Biochemist: What is the target?

Structural biologist: A bony-vertebrate protein containing a glycoside hydrolase family 65 central catalytic domain. Our sequence may cover just one domain. The site is a patch of strands and loops near its C-terminus, and the binder is a nanobody. All structures and outcomes here are computed, not measured.

Biochemist: The target sequence is: LQFAEDLANLLHHPAPRQWREVAERLKIPFDPASQYHPEYDGYLKGHPVKQADTVMLGYPLGFQMPLEVRKNDLEVYEPVTDPNGPAMTWSMFAIGWLELGKAEKAQLLLHKCFQNIQAPFQVWSESADGSGAVNFLTGMGGFLQAVLFGYTGFRVQKECLAFSPLLPSDIPELCIRGVTYLGCRMDWLLRKEDVCVILRQQAGSVDSNAKPCSLQVVLKDSGIQIPLMPGQPVTFPRGPGCV

The starting nanobody, numbered sequentially rather than by an antibody scheme, is: EVQLQASGGGLVQAGGSLRLSCAASGRTSSIKIMAWFRQAPGKEREFVTAILVKYGSSSYTDSVKGRFTISRDNAKNTVYLEMNSLKPEDTAVYYCATRESYKYGSLNGEEWYDYWGQGTQVTVSS

Predicted starting complex, target first:
């Protein structure tokens, strides 16, 4: 979503040369010795932060990096991030650990996110002690992103909707209905060992004279290609893939 | 060890149908994917179809889509290939193969299959 939104925003700017110059001048600090991203120019590893924005480079921003660099960013900032900071912080860490296959680490971090939920109405607050109730939407939004993009591994890429599902031990299954991609509407059921997808509505070509958009599941590990037909459930083993 | 017995081949006229069977025995609980390959005279062995044994989802090479159907009977540890609208170019020795892992290599790669049947001849006359 963010990648597509960023691309659309870039295309709306009237001066392409100005956009190129900004992109060329935009610097992302990187420490080649430690293989991680400092929070800012001059950041000293180990200094406290309220919210480590560099954790968001991988998600939601989609900045490409080696998996080891992604791991290092998470490890560097987790111990120095303010435990009373915004609840969204822990969801972003959790999504990062899910990307790295560490469901149990992600589970622990999501428990920190839940500490901001206030009795009796179960309303998120900005901090764990109930202060900053104005920010409860960012805590709920962070949790929803962990569910919708963390556990599923959904990432909109140039040529597909990637997925890489992973559930922690306390979630036996997750059902997400109404996933829309390329005008097609799908329901997804994630289980510990497998995934079931149902195409509910196929994008028609009535508006464009083109054939209906057809989708297929492509499993990365095996290369199997499974067509999606409306109303026909498709079940396959858990693992990375694309639609 | 897994042992595979392919059967059901024969001679058929163009437009006809055949049903191939591949019965597995031995350590059948380890089987994740069962596939059919074929080798026409003078050609390299090529992928035809595969099925995810546990889940029933299947994939086909383009030249057989709509004509061939793979199915399974897990109680019998047997996979079937229903071949309809047969053409002379479908003439080949048909091999079944099994794979114990979802995590390796393309379905087309013969090196990723752990066990192979002896093959059954299919001949389609014009």
């Amino acid at each position: 979503l963010q990648f597509a939104e960023d691309l659309a925003n870039l295309l709306h700017h009237p001066a392409p040369r100005q956009w190129r110059e900004v992109a060329e001048r935009l610097k992302i600090p990187f420490d080649p010795a430690s293989q991680y991203h400092p929070e800012y120019d001059g950041y000293l590893k180990g200094h406290p932060v309220k919210q480590a924005d560099t954790v968001m480079l991988g998600y939601p921003l989609g900045f490409q990096m080696p998996l080891e660099v992604r791991k290092n960013d998470l490890e560097v900032y987790e111990p120095v991030t303010d435990p009373n900071g915004p609840a969204m912080t822990w969801s972003m860490f959790a999504i990062g650990w899910l990307e790295l296959g560490k469901a149990e680490k992600a589970q622990l971090l999501l428990h920190k996110c839940f500490q901001n939920i206030q009795a009796p109405f179960q309303v998120w607050s900005e901090s764990a002690d109930g202060s900053g109730a104005v920010n409860f939407l960012t805590g709920m939004g962070g949790f929803l992103q962990a569910v919708l993009f963390g556990y599923t591994g959904f990432r909109v890429q140039k040529e597909c909707l990637a997925f890489s599902p992973l559930l922690p031990s306390d979630i036996p299954e997750l059902c997400i209905r109404g996933v829309t991609y390329l005008g097609c509407r799908m329901d997804w059921l994630l289980r510990k060992e497998d995934v079931c997808v149902i195409l509910r509505q196929q994008a028609g070509s009535v508006d464009s004279n083109a054939k209906p958009c057809s989708l297929q599941v492509v499993l990365k590990d095996s290369g199997i290609q499974i067509p999606l037909m409306p109303g026909q459930p498709v079940t396959f083993p858990r693992g990375p893939g694309c639609v | 060890e897994v042992q595979l017995q392919a059967s059901g081949g024969g001679l058929v006229q163009a437009g006809g149908s055949l049903r191939l069977s591949c019965a597995a025995s031995g350590r059948t609980s380890s089987i994740k994917i069962m596939a059919w390959f074929r080798q026409a005279p003078g050609k390299e062995r090529e992928f035809v179809t595969a099925i995810l044994v546990k889940y029933g989802s299947s994939s086909y090479t383009d030249s057989v889509k709509g004509r061939f159907t793979i199915s399974r009977d897990n109680a019998k540890n047997t996979v079937y290939l229903e071949m309809n609208s047969l053409k002379p170019e479908d003439t080949a020795v048909y091999y079944c193969a099994t794979r114990e892992s979802y995590k390796y290599g393309s379905l087309n790669g013969e090196e990723w299959y752990d066990y192979w049947g002896q093959g059954t001849q299919v001949t389609v006359s014009s």

Where do they meet?

Structural biologist: The binder's CDR2 lies against target strand residues Asp194, Ile224 to Ile226 and Thr235 to Pro237. CDR3 meets the target loop at Asp221 and Ser222. Each candidate is compared with the template, meaning the best design so far.

Biochemist: Is R99K/Y102K harmful or helpful?

Structural biologist: Very harmful, the predictions suggest. In the template's CDR3, Arg99 only grazes the target loop, while Tyr102 makes a backbone hydrogen bond with target Ser222 and rests against Pro237. Lysine may replace that ring poorly, but no reliable pose emerges, and the two mutations can't be separated.

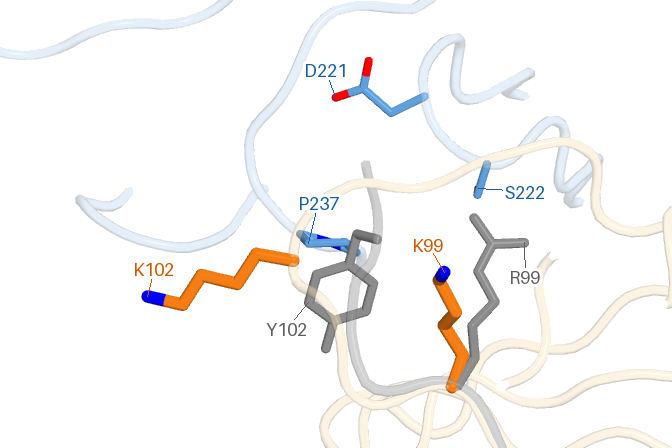
R99K/Y102K overlaid on the template's pose, with old side chains gray, new ones orange, and target Asp221, Ser222 and Pro237 blue. The close-ups each come from a single predicted structure, whose polar contacts are dashed; only those that persist from model to model count as bonds in the text.

Biochemist: Could Y55T/R99T give the binder a tighter hold on the target?

Structural biologist: No, a far looser hold is predicted. Tyr55 in CDR2 hydrogen-bonds to target Asp194 and lies against Thr235, Phe236 and Pro237. Threonine keeps a hydroxyl but probably lacks the reach. The binder has no convincing placement, and losing Arg99 could contribute too.

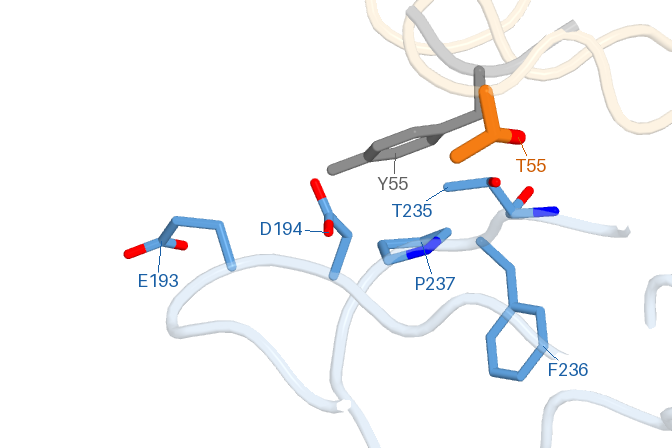
Y55T overlaid on the template's pose, near target Asp194, Thr235, Phe236 and Pro237.

Biochemist: What does L52F/S59W do to binding?

Structural biologist: It greatly weakens predicted binding. In CDR2, Leu52 nestles against target Ile224 and Phe236, and Ser59 hydrogen-bonds to the backbone of Gln225. Two large aromatics may crowd this spot, though the new pose is too uncertain to show that.

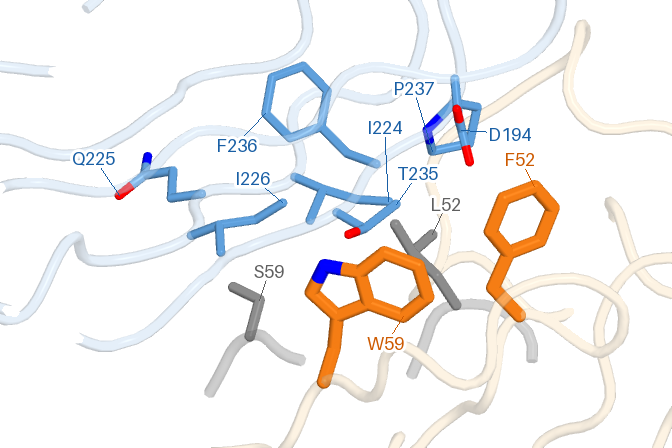
L52F/S59W with target residues including Ile224, Gln225 and Phe236.

Biochemist: What's the binding outcome of Y55W/Y104N?

Structural biologist: No meaningful shift is predicted, so the template stays. Trp55 keeps tyrosine's hydrogen bond to target Asp194 and the same packing, plausibly because it also combines a flat ring with a hydrogen-bond donor. In CDR3, Tyr104 only skims the target loop, as does Asn104.

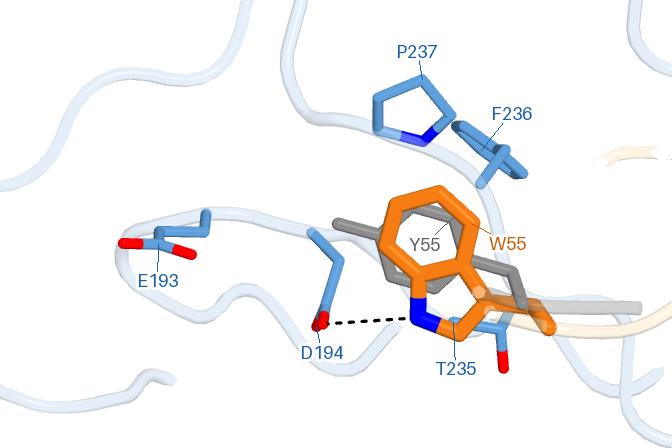
Y55W beside target Asp194, Thr235, Phe236 and Pro237.

Biochemist: Does S58L alone harm or help?

Structural biologist: It does great harm in the predictions, leaving no dependable pose. Ser58 in CDR2 only brushes target Gln225, Ile226 and Pro227, so its contacts don't explain this. Perhaps a bulky side chain disturbs the neighboring binder residues Ser57 and Ser59, which hydrogen-bond to the target backbone.

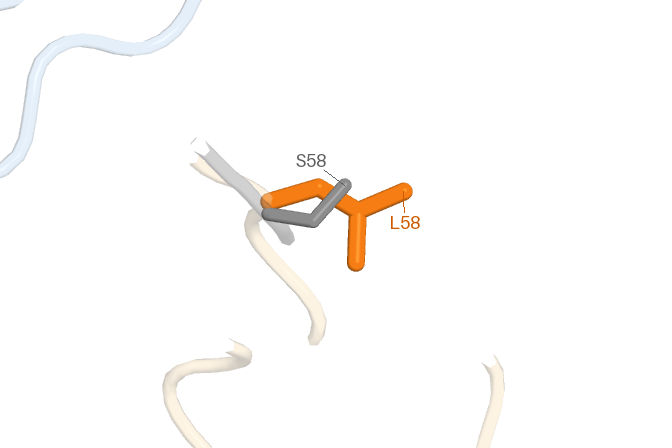
S58L overlaid on the template's pose, with no target residue close enough to draw.

Biochemist: Could Y55D/L107V tighten the hold?

Structural biologist: No, the modelled hold is much looser, with no settled pose. Asp55 removes the ring and would bring a negative charge toward target Asp194. Leu107 in CDR3 has a backbone hydrogen bond with target Ser222 and leans on Ile224, which the shorter valine might not reach. Either mutation could be responsible.

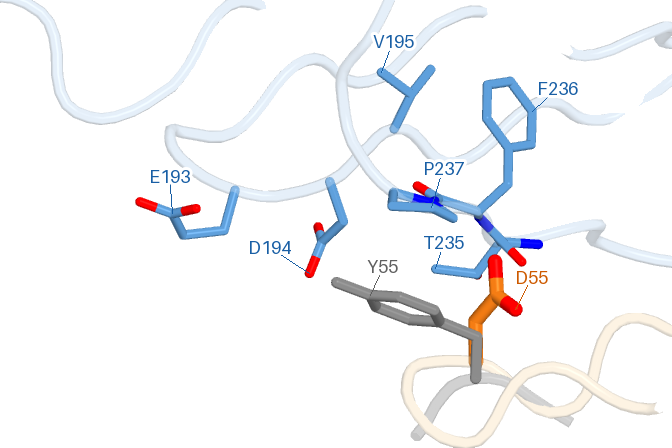
Y55D overlaid on the template's pose, near target Glu193, Asp194 and Phe236.

Biochemist: How does Y102S/G105L affect binding?

Structural biologist: Predicted binding weakens sharply, and the pose is unresolved. Serine gives up the ring that Tyr102 sets against target Pro237. Gly105 in CDR3 has only glancing contact with Asp221 and Ser222, and a greasy leucine may suit that polar target loop badly. Neither effect is isolated.

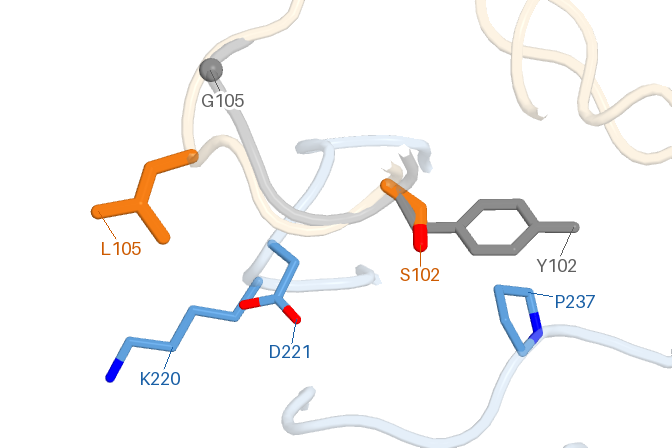
Y102S/G105L with target Lys220, Asp221 and Pro237.

Biochemist: What's the outcome of K103N?

Structural biologist: No real shift in predicted binding, and it isn't kept. Lys103 in CDR3 lies against target Asp221, whereas Asn103 hydrogen-bonds to the backbone of target Arg238. Binder Lys54 gains a salt bridge to Asp194, and Leu52 shifts from Phe236 to Pro237, but Ser57 and Ser59 lose their hydrogen bonds to the target backbone. Gains and losses seem to cancel.

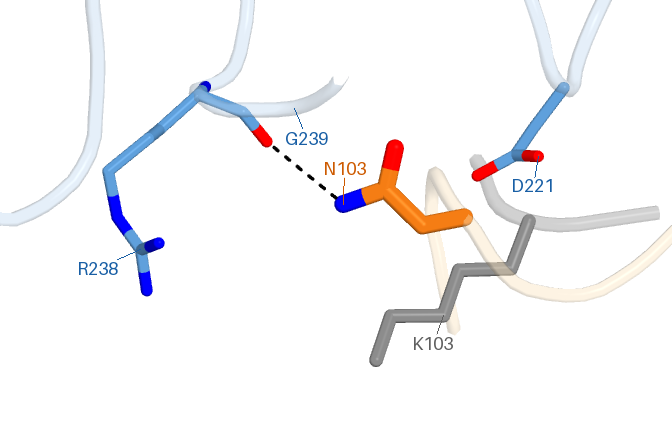
K103N with target Asp221, Arg238 and Gly239.

Biochemist: Is S59I harmful or helpful?

Structural biologist: Severely harmful, going by the prediction, which finds no trustworthy pose. Ser59 sits against target Ile224 and Gln225, bonding to the latter's backbone. Isoleucine has no hydroxyl and adds branched bulk. Since the K103N candidate loses that bond at no net cost, crowding may be part of the problem.

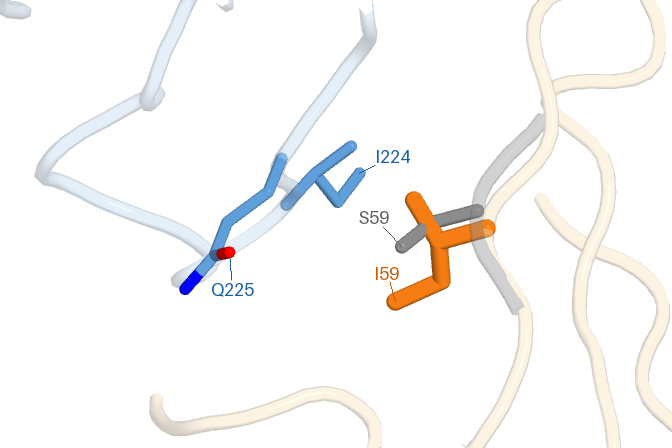
S59I beside target Ile224 and Gln225.

Biochemist: Could Y55N/G105L give a tighter hold?

Structural biologist: No, a much looser one is expected, without a clear pose. Asn55 can donate a hydrogen bond but probably can't cover target Thr235 to Pro237 as tyrosine does. Leucine again replaces Gly105 beside the polar target loop, so the cause remains ambiguous.

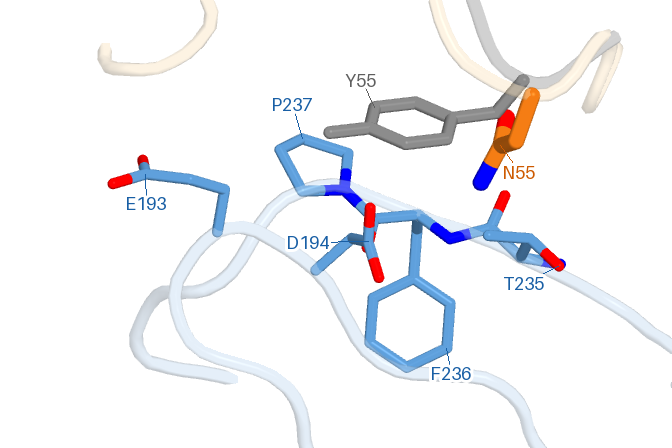
Y55N overlaid on the template's pose, near target Asp194, Thr235, Phe236 and Pro237.

Biochemist: What does S58A do to binding?

Structural biologist: It strengthens predicted binding, and this candidate becomes the template. Ala58 grazes target Gln225 to Pro227 just as serine does, while binder Leu52 gains contact with Pro237. The effect looks indirect, perhaps a better seating of CDR2. Taken with S58L, it suggests this position needs a small side chain but no hydroxyl.

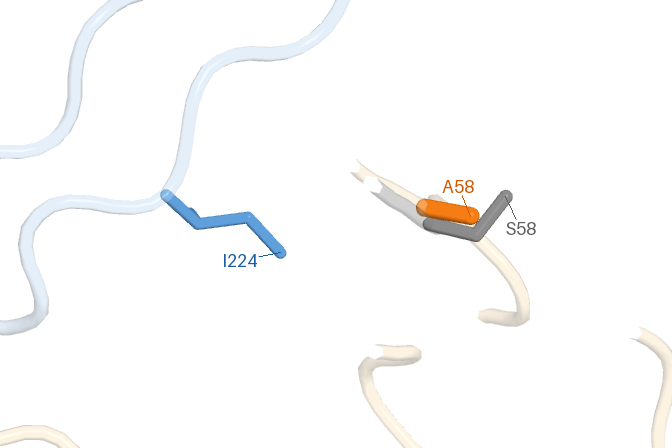
S58A with target Ile224.

Biochemist: What's the binding outcome of Y55F/G105D?

Structural biologist: A large predicted reduction, with no credible pose. Phe55 keeps the ring but has no donor for target Asp194. Asp105 puts a negative charge where glycine skirts target Asp221, which could repel it. Both explanations are plausible, and this pair can't distinguish them.

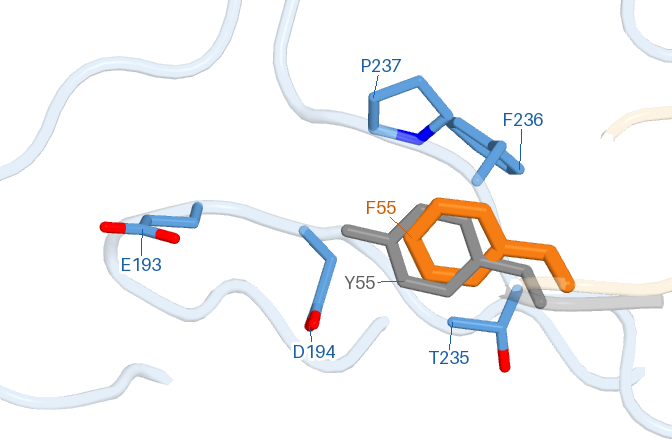
Y55F beside target Asp194, Thr235, Phe236 and Pro237.

Biochemist: Does L52V/S59A harm or help?

Structural biologist: It harms predicted binding badly, and the binder's placement becomes uncertain. Valine shortens the Leu52 side chain that reaches target Ile224, Phe236 and Pro237, and alanine removes the Ser59 hydroxyl that bonds to Gln225. Shrinking this pair fares poorly, as does enlarging it, which hints at a close fit.

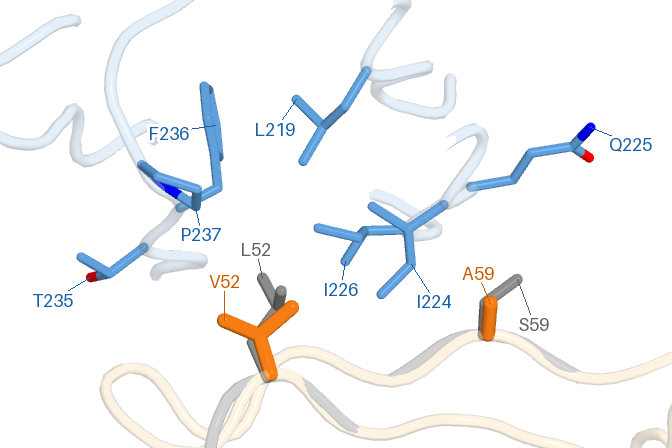
L52V/S59A overlaid on the template's pose, near target Ile224, Gln225, Phe236 and Pro237.

Biochemist: Could Y104G/G105N tighten the hold?

Structural biologist: Yes, a tighter hold is predicted, and both mutations join S58A in the template. Tyr104 has a backbone hydrogen bond with target Asp221 in the S58A design, and Gly104 keeps it without a side chain. Asn105 only brushes Asp221. The contacts don't explain the gain, though moving the glycine may let CDR3 bend more comfortably.

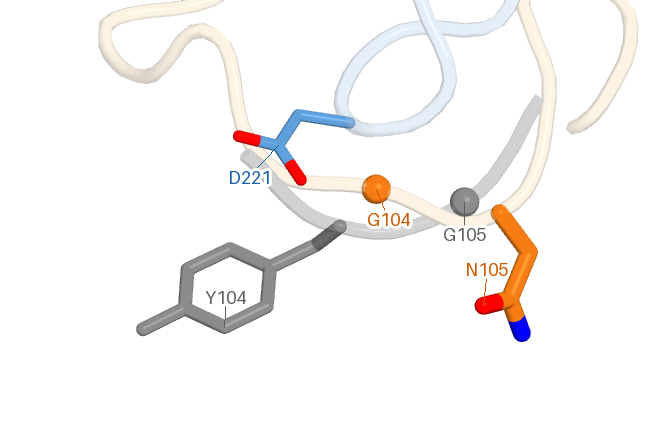
Y104G/G105N beside target Asp221.

Biochemist: What does E100L/L107N do to binding?

Structural biologist: It strengthens computed binding, and both are kept. Position 100 in CDR3 has no lasting target contact as either residue. Asn107 gives up leucine's backbone hydrogen bond with target Ser222 and its packing on Gly223 and Ile224. Binder Leu52 and Ser59 also lose some packing around Ile224. In exchange, binder Arg99 settles against Ser222, and Ser106 hydrogen-bonds to the backbone of target Lys220. CDR3 seems to rearrange along the loop, though neither mutation can take sole credit.

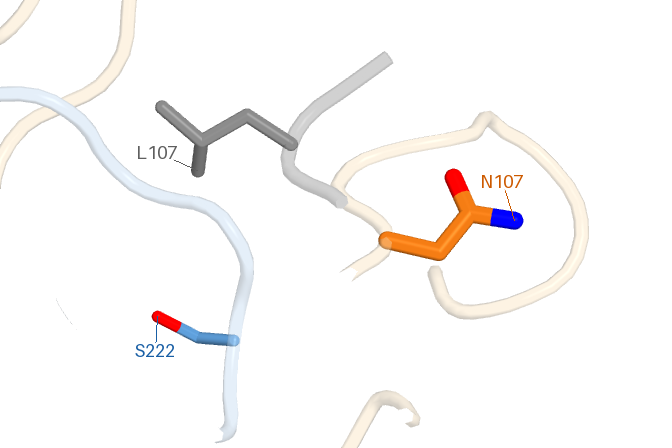
L107N near target Ser222, with the previous binder overlaid on the new pose.

Biochemist: Which design is best overall?

Structural biologist: The one carrying S58A/E100L/Y104G/G105N/L107N. It is predicted to bind far better than the start, with moderate confidence in its interface. Its sequence is: EVQLQASGGGLVQAGGSLRLSCAASGRTSSIKIMAWFRQAPGKEREFVTAILVKYGSASYTDSVKGRFTISRDNAKNTVYLEMNSLKPEDTAVYYCATRLSYKGNSNNGEEWYDYWGQGTQVTVSS

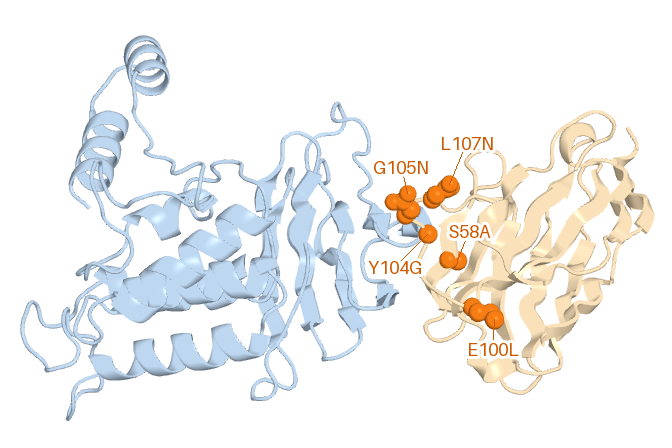
The whole final complex, with the target pale blue, the binder pale orange and side chains that differ from the start as orange spheres.

Biochemist: So what does this target want from a binder?

Structural biologist: Along the target strands, the predictions favor a ring with a hydrogen-bond donor at binder position 55, tyrosine or tryptophan, reaching Asp194 and covering Thr235 to Pro237. They favor keeping Leu52 against Phe236, serines at 57 and 59 for the backbones of Thr235 and Gln225, and a small alanine at 58. Binder Ile33 adds packing on Ile224.

The target loop from Lys220 to Ser222 is held mostly through its backbone. Binder Tyr102, Gly104, Asn105, Ser106 and Asn108 bond to it with their own backbones, and Arg99 also bonds to Ser222. That suggests small or neutral polar residues from 104 to 108, with Tyr102's ring kept against Pro237.

The clearest things to avoid are bulky hydrophobic side chains at 58 and 59. The predictions also disfavor resizing Leu52, removing the ring at 55 or 102, dropping the donor at 55, and placing acids near target Asp194 or Asp221, though those warnings all come from paired mutations.